# Side-chain changes in a minibinder against *Escherichia coli* X polypeptide

The target is the X polypeptide of *Escherichia coli*.

Target sequence: MKKWMLAICLMFINEICHATDCFDLAGRDYKIDPDLLRAISWKESRYRVNAIGINPVTGYGSGLMQVDSQHFNELARYGIKPEHLTTDPCMNIYTGAYYLAIAFKKWGVSWEAVGAYNAGFRKTERQNQRRLAYASDVYRIYTGIKSSKGIRIPATKKSLPEINSVQNN

Starting binder sequence: EDLIFVLLPFLFVRFLARRAIRKAKSKEELKKILKEFKRSFSAFEKLFRSFSKKSPEGREALRFFRESAKEVLEELVERFLE

Computed backbone of the complex, before any changes:
């Protein structure tokens, strides 16, 4: 009797530990839907830990979240070396979530801010088009992830032209 | 400037500190981590104290910071005592 109750408690503790994978951990800490982080990772790398995305103007993106090489000076101040971003998936995910959280604080929790993760914050027509295209792709992946879990997204939340609209986290 | 732009980097630094503590393989590495902890957390403590004088949200953030710093230090001490 007592032993099976202890086993049940240990099973609950194990389930809590398993729910702390790196997308869930980063999402919890930064109050970002972990499935949004998963959608970005799929868009950026198709979940490839060692992905390198070449950008001949700005450098390259590294790993699951395609952390841009433009951030490496800041990351070095935190003690993060570039090789960690292609060999440590949890470090990569958490780093990507940090930069997405910055975007959300600058521009609000919005699909425009998701677009800024990829295309930055420069307010030009070209960059706006890049942000919108990226956000549209991520939105489709995100809704696909939610649908695979039986979660329905209301039609009014599908529109990306509502740049100042805020999705609830 | 804004409390949120202090809180977001702090969460990142706390995550990095905890991972470094878990991965450390020697007391020399732990001493290095302690030195970095003192430097970076002292800088954050000054910022959170400033916000605590401005709002209830700032007071909650300072309390959160102090609890987080205590937890990281306790993890460090546990590793030193192995």
């Amino acid at each position: 009797m007592k032993k099976w109750m202890l086993a049940i408690c240990l099973m609950f503790i194990n389930e809590i530990c398993h729910a702390t994978d790196c997308f869930d951990l980063a999402g919890r800490d930064y109050k970002i839907d972990p499935d949004l982080l998963r959608a970005i990772s799929w868009k950026e790398s198709r979940y490839r830990v060692n992905a390198i995305g070449i950008n001949p103007v700005t450098g390259y993106g590294s790993g699951l979240m395609q952390v841009d090489s433009q951030h490496f000076n800041e990351l070095a101040r935190y003690g993060i070396k570039p090789e960690h971003l292609t060999t440590d998936p949890c470090m990569n995910i958490y780093t990507g979530a940090y930069y997405l959280a910055i975007a959300f604080k600058k521009w609000g929790v919005s699909w425009e801010a998701v677009g800024a993760y990829n295309a930055g914050f420069r307010k030009t027509e070209r960059q706006n088009q890049r942000r919108l295209a990226y956000a549209s792709d991520v939105y489709r992946i995100y809704t696909g992830i939610k649908s695979s879990k039986g979660i329905r997204i209301p039609a009014t939340k599908k529109s990306l032209p509502e740049i100042n609209s805020v999705q609830n986290n | 400037e804004d409390l949120i732009f202090v809180l977001l980097p702090f969460l990142f630094v706390r995550f990095l500190a905890r991972r470094a503590i878990r991965k450390a393989k020697s007391k020399e590495e732990l001493k290095k981590i302690l030195k970095e902890f003192k430097r970076s957390f002292s800088a954050f403590e000054k910022l959170f104290r400033s916000f605590s004088k401005k709002s209830p949200e700032g007071r909650e953030a300072l309390r959160f910071f102090r609890e987080s710093a205590k937890e990281v230090l306790e993890e460090l001490v546990e590793r030193f005592l192995e």

All structures and outcomes here are computed predictions, and none has been measured.

## The first helix beside target D29 and Y30

The first design carries R14Y, replacing a binder arginine that forms a salt bridge with target D29. It is expected to be a far weaker binder than the start, which remains the working design. No reliable bound arrangement emerges, plausibly because neutral tyrosine cannot replace a charge pair that positions the helix.

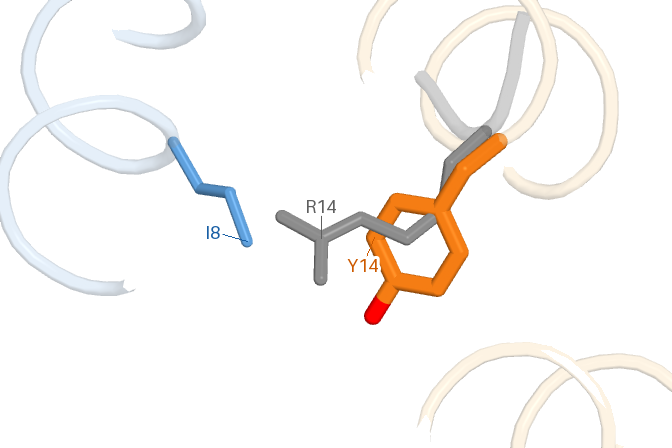
R14Y, with the old binder laid onto the new pose, the old side chain in gray, the new one in orange and target I8 in blue. Here and below, any dashes link polar atoms that lie close in one sampled model; the description keeps to bonds found in a majority of the models.

L8Q alters a leucine in the same helix that touches target Y30, A101, I102 and K105 and has a backbone hydrogen bond to Y30. Predicted binding is about the same, and leucine stays. Glutamine loses I102 and K105 but hydrogen-bonds to the A101 backbone, while binder E1 gains a backbone hydrogen bond with target K105. These polar contacts may offset the lost packing.

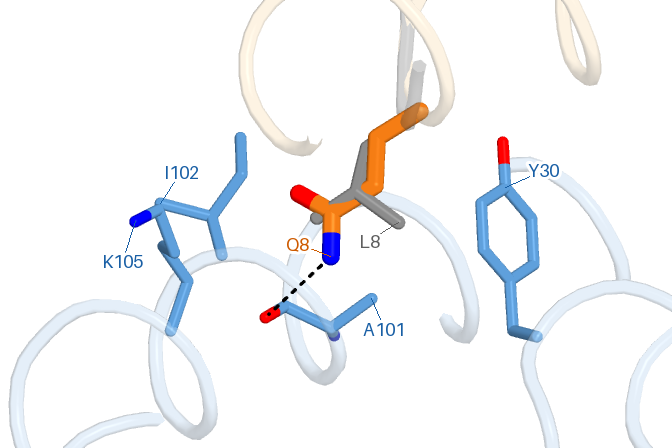
L8Q with target Y30, A101, I102 and K105.

L8V shortens that same leucine between target Y30 and A101. A much weaker binder is expected, and the mutation is dropped. The complex cannot be modelled with confidence; valine may be too short to span the gap.

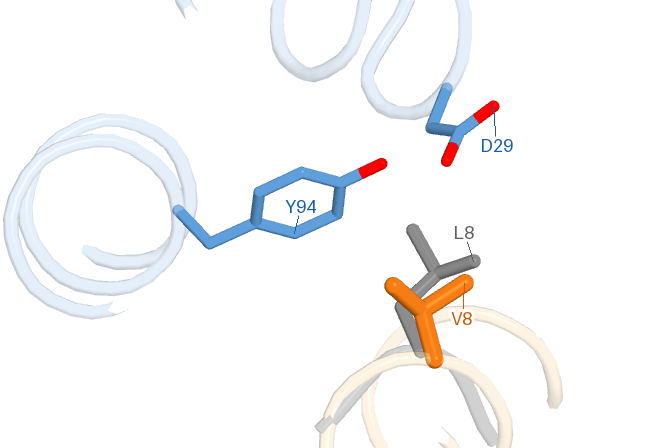
L8V near target D29 and Y94, with the old binder superimposed on the new pose.

## The tyrosine-lined pocket and its rim

F12V removes a binder ring that sits among target L75, Y78, I80, Y94, T95 and Y98, at a position with a backbone hydrogen bond to target Y30. This design is expected to bind far more weakly and is set aside. Its placement becomes uncertain, probably because valine leaves much of the pocket empty.

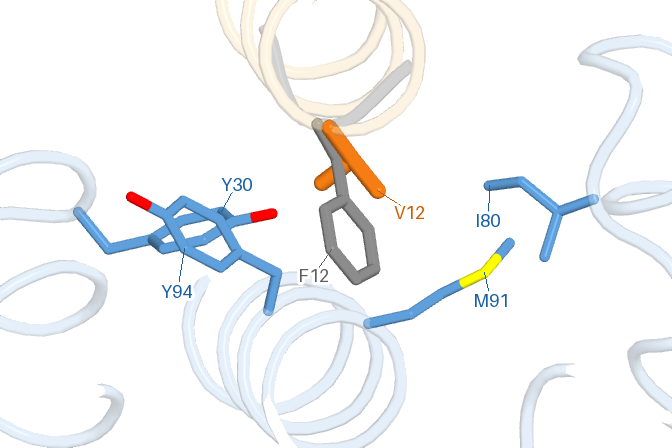
F12V with target Y30, I80, M91 and Y94, the old binder overlaid on the new pose.

L8I exchanges the leucine against target Y30, A101, I102 and K105 for its isomer. Expected binding hardly moves, so the working design is unchanged. Isoleucine trades I102 and K105 for target Y98. Elsewhere, contacts with target D29 and H84 appear, while packing on target L25 and the salt bridge from binder K23 to target D88 disappear. Gains and losses seem to cancel.

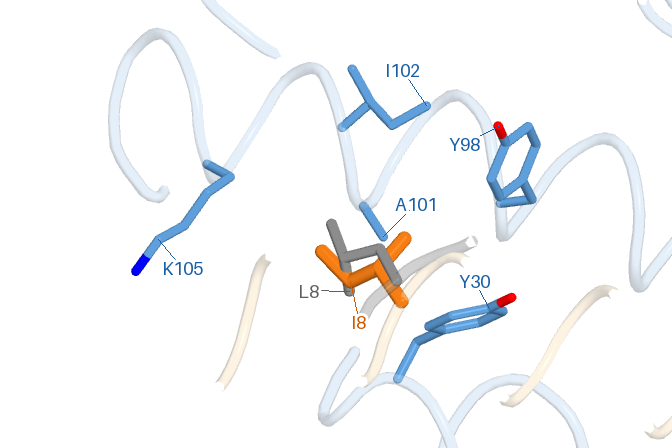
L8I with target Y30, Y98, A101, I102 and K105.

L8W puts tryptophan into the same space beside target Y30 and A101. The expectation is a far weaker binder, and leucine is retained. No dependable complex is obtained, suggesting that the double ring is too bulky here.

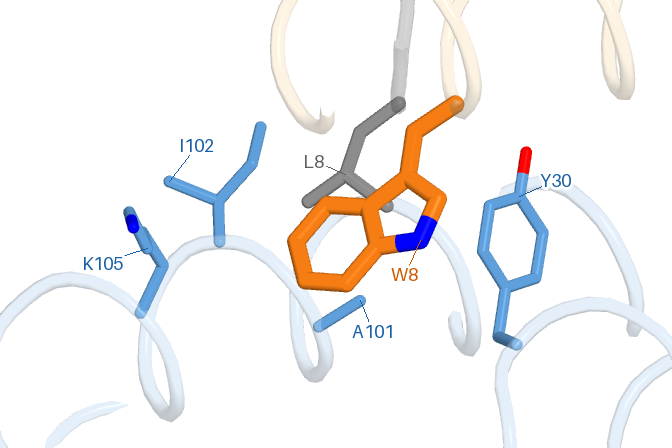
L8W with target Y30, A101, I102 and K105.

F12I replaces the ring among target Y78, Y94 and Y98 with a branched aliphatic chain. The design is expected to be a weaker binder and is not kept. Isoleucine touches only target I80 and Y98, and the backbone hydrogen bond to target Y30 is lost. A side chain that branches next to the backbone, as valine also does, may fit this pocket poorly.

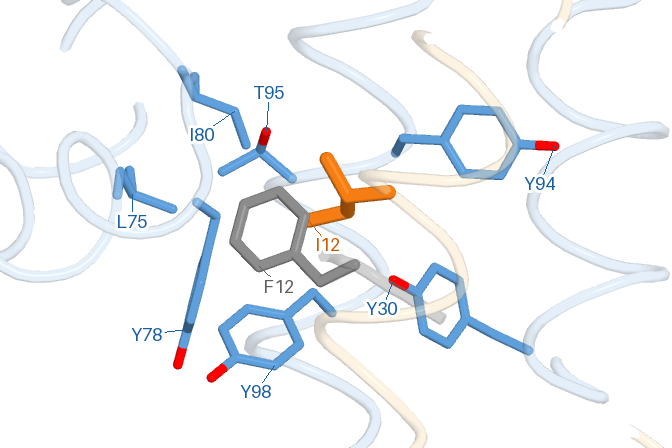
F12I with target Y30, L75, Y78, I80, Y94, T95 and Y98.

L16M changes the binder leucine one turn further along, which rests on target Y78, I80 and M91. Predicted binding is probably weaker, so leucine stays. Methionine loses Y78, and binder F12 loses its contacts with target Y30 and Y98. The more flexible chain may support the neighboring ring less well.

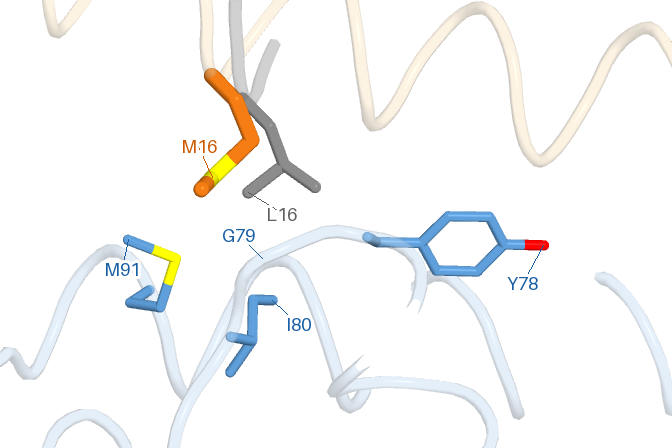
L16M with target Y78, G79, I80 and M91.

P9H replaces a proline in the binder's first helix that lies against target Y98. A far stronger binder is expected, and this becomes the working design. Histidine keeps that packing and adds hydrogen bonds to target Y78 and Y98. Pairing with the tyrosine hydroxyls probably helps, and removing proline may also steady the helix.

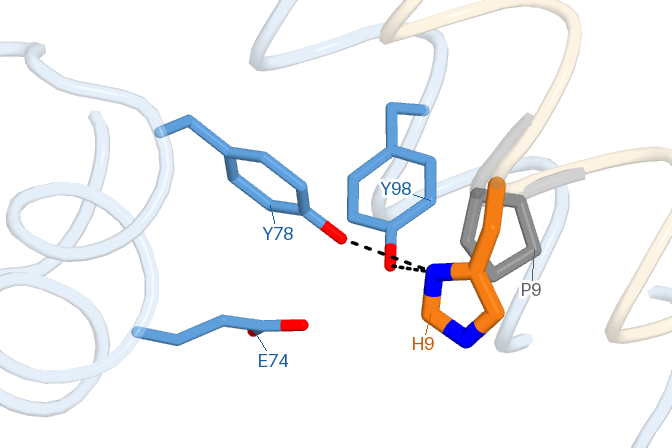
P9H with target E74, Y78 and Y98.

With binder H9 in place, F12L substitutes leucine for the ring in the target's tyrosine-lined pocket. The design is expected to bind about as well, and phenylalanine is kept. Leucine packs only against target Y78 and Y98 but preserves the backbone hydrogen bond to Y30. Binder F5 and L8 gain contacts with target K106 and Y98, respectively, which may compensate.

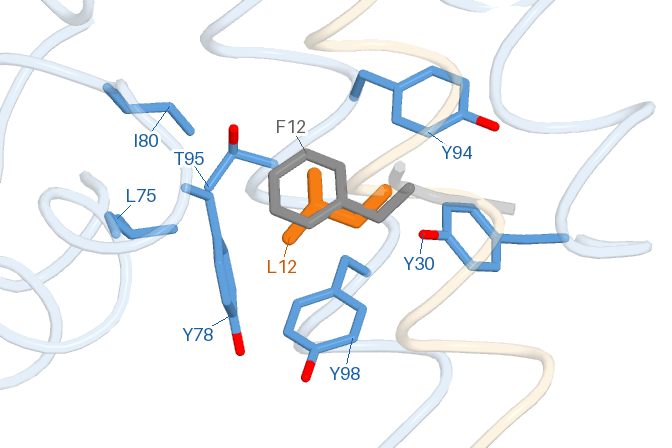
F12L with target Y30, L75, Y78, I80, Y94, T95 and Y98.

H9L removes the histidine that hydrogen-bonds to target Y78 and Y98. Expected binding weakens, so histidine remains. Leucine leans on Y78, but its side chain cannot form hydrogen bonds. This suggests that histidine offers more than the absence of proline.

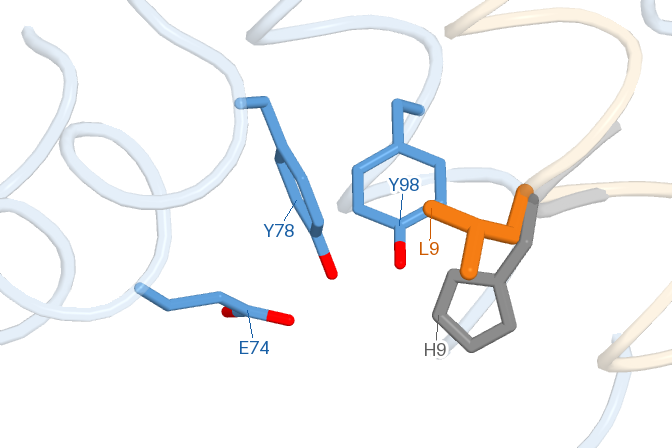
H9L with target E74, Y78 and Y98.

## The flank toward target D88 and M91

F15L trims a binder ring that contacts target L25, C90, M91 and Y94. This design is expected to be a much weaker binder and is discarded. No trustworthy binding geometry is found; leucine may be too small to cover this hydrophobic patch.

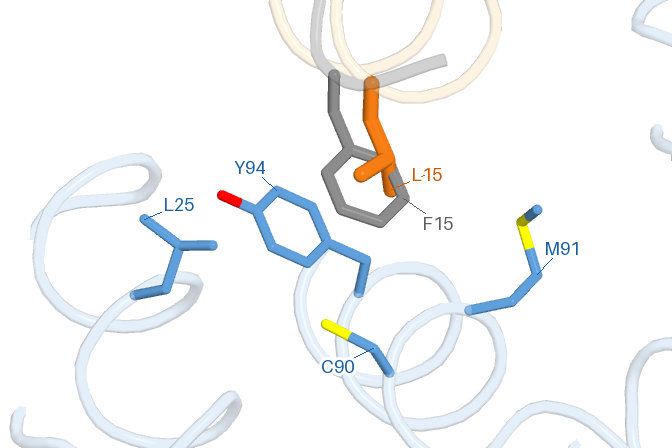
F15L with target L25, C90, M91 and Y94.

R22F changes an arginine late in the first helix that has no lasting contact with the target. Predicted binding is essentially unaltered, and the mutation is not adopted. Phenylalanine finds no steady partner either, so the position probably lies outside the interface.

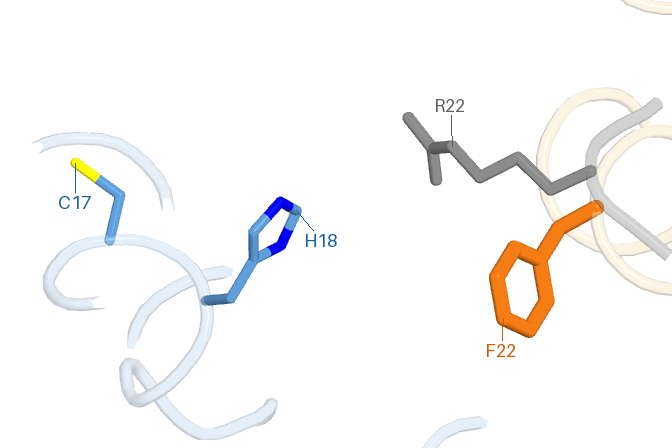
R22F with target C17 and H18.

R19Y replaces a binder arginine that forms a salt bridge with target D88. A binder of similar strength is expected, and arginine stays. Tyrosine hydrogen-bonds to D88 and packs against it and target M91, while binder F5 reaches target K106. These contacts may balance the loss of the salt bridges from binder R19 and K23.

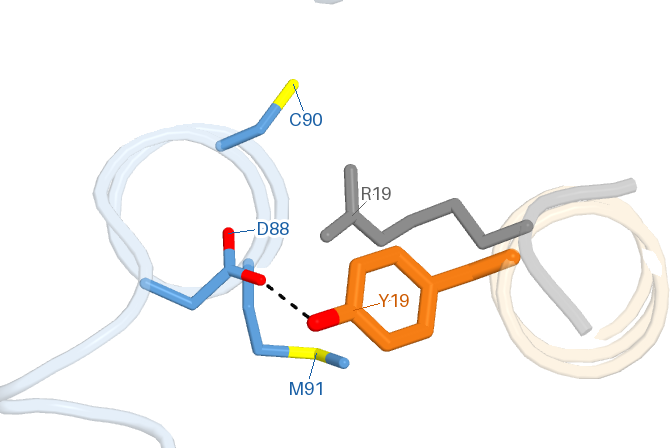
R19Y with target D88, C90 and M91.

## The target helix from Y98 to K105

F5V shrinks a ring early in the binder's first helix that touches target I102 and K105. Expected binding is little changed, and the working design keeps phenylalanine. Valine holds only K105, which suggests that the I102 contact is dispensable from this position.

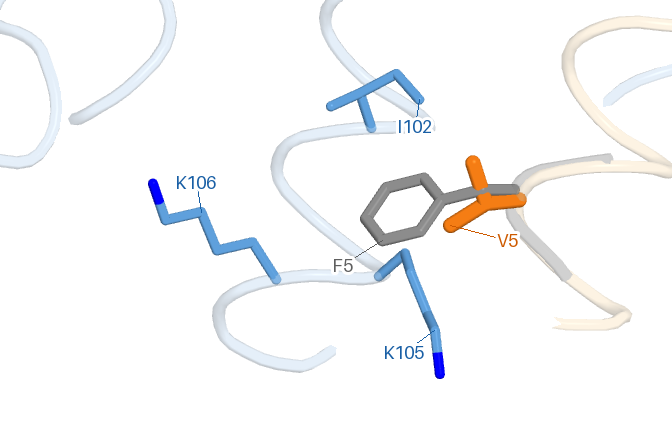
F5V with target I102, K105 and K106.

F12M puts a flexible chain in place of the ring that fills the pocket beside target Y98. The result is expected to be a weaker binder and is not carried forward. Methionine reaches target Y78, Y94 and Y98 but loses L75, I80, T95 and the backbone hydrogen bond to Y30. Isoleucine also loses that bond whereas leucine keeps it, so seating the backbone may matter more than the breadth of packing.

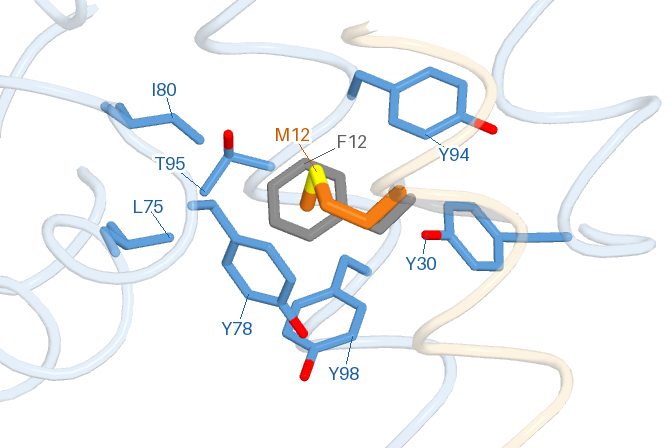
F12M with target Y30, L75, Y78, I80, Y94, T95 and Y98.

L8I is now made alongside binder H9, where the leucine touches target Y30, A101 and I102. A stronger binder is expected, and it becomes the working design. Isoleucine keeps these contacts and the backbone hydrogen bond to Y30 and adds target Y98, although binder F5 loses I102. With proline at binder position 9, isoleucine gains Y98 but gives up I102, so its benefit appears to depend on its neighbor.

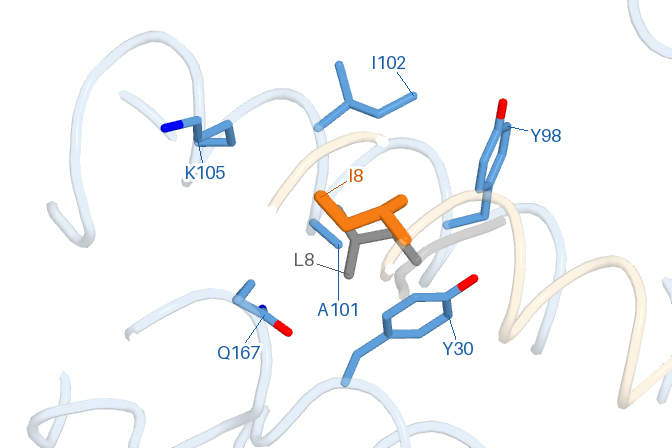
L8I with target Y30, Y98, A101, I102, K105 and Q167.

H9D puts aspartate in place of the histidine that hydrogen-bonds to target Y78 and Y98 and lies against Y98. The design is expected to be a slightly stronger binder and is adopted. Only the hydrogen bond to Y98 remains. A carboxylate may accept it more strongly, but the contacts alone do not explain the gain.

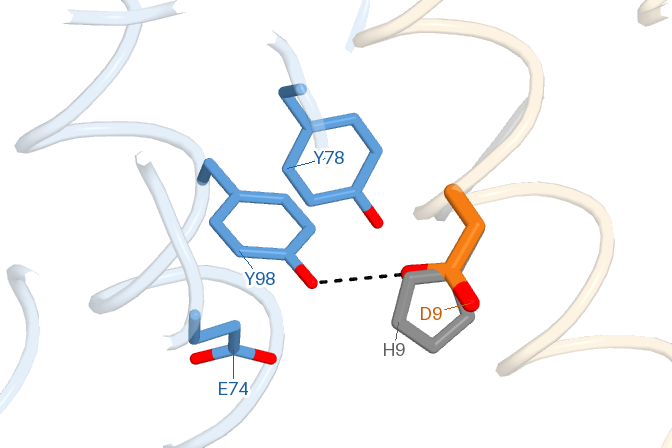
H9D with target E74, Y78 and Y98.

## The whole interface

The best design overall carries L8I/P9D and is expected to be a far stronger binder than the start, with a confidently modelled interface.

Final binder sequence: EDLIFVLIDFLFVRFLARRAIRKAKSKEELKKILKEFKRSFSAFEKLFRSFSKKSPEGREALRFFRESAKEVLEELVERFLE

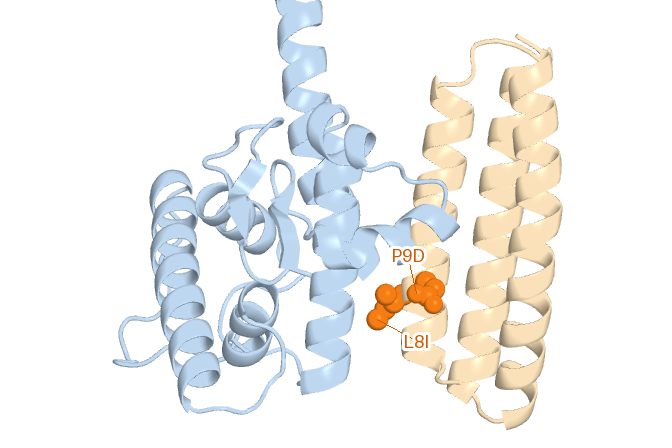
The final complex, with the target in pale blue, the binder in pale orange and the side chains of L8I/P9D as orange spheres.

The predictions favor a helix that meets this target through binder positions 8, 9, 12, 14 and 15. Position 8 suits a medium-sized chain, with isoleucine preferred once position 9 is polar. Position 9 favors a hydrogen-bond partner for target Y98, aspartate slightly more than histidine. Position 12 takes phenylalanine or leucine in the tyrosine-lined pocket, position 14 arginine opposite target D29, and position 15 phenylalanine on the hydrophobic flank. Leucine is probably preferable to methionine at 16, while positions 5, 19 and 22 tolerate the mutations tried.

The predictions disfavor valine or tryptophan at binder position 8, proline or leucine at 9, valine, isoleucine or methionine at 12, tyrosine at 14, and leucine at 15.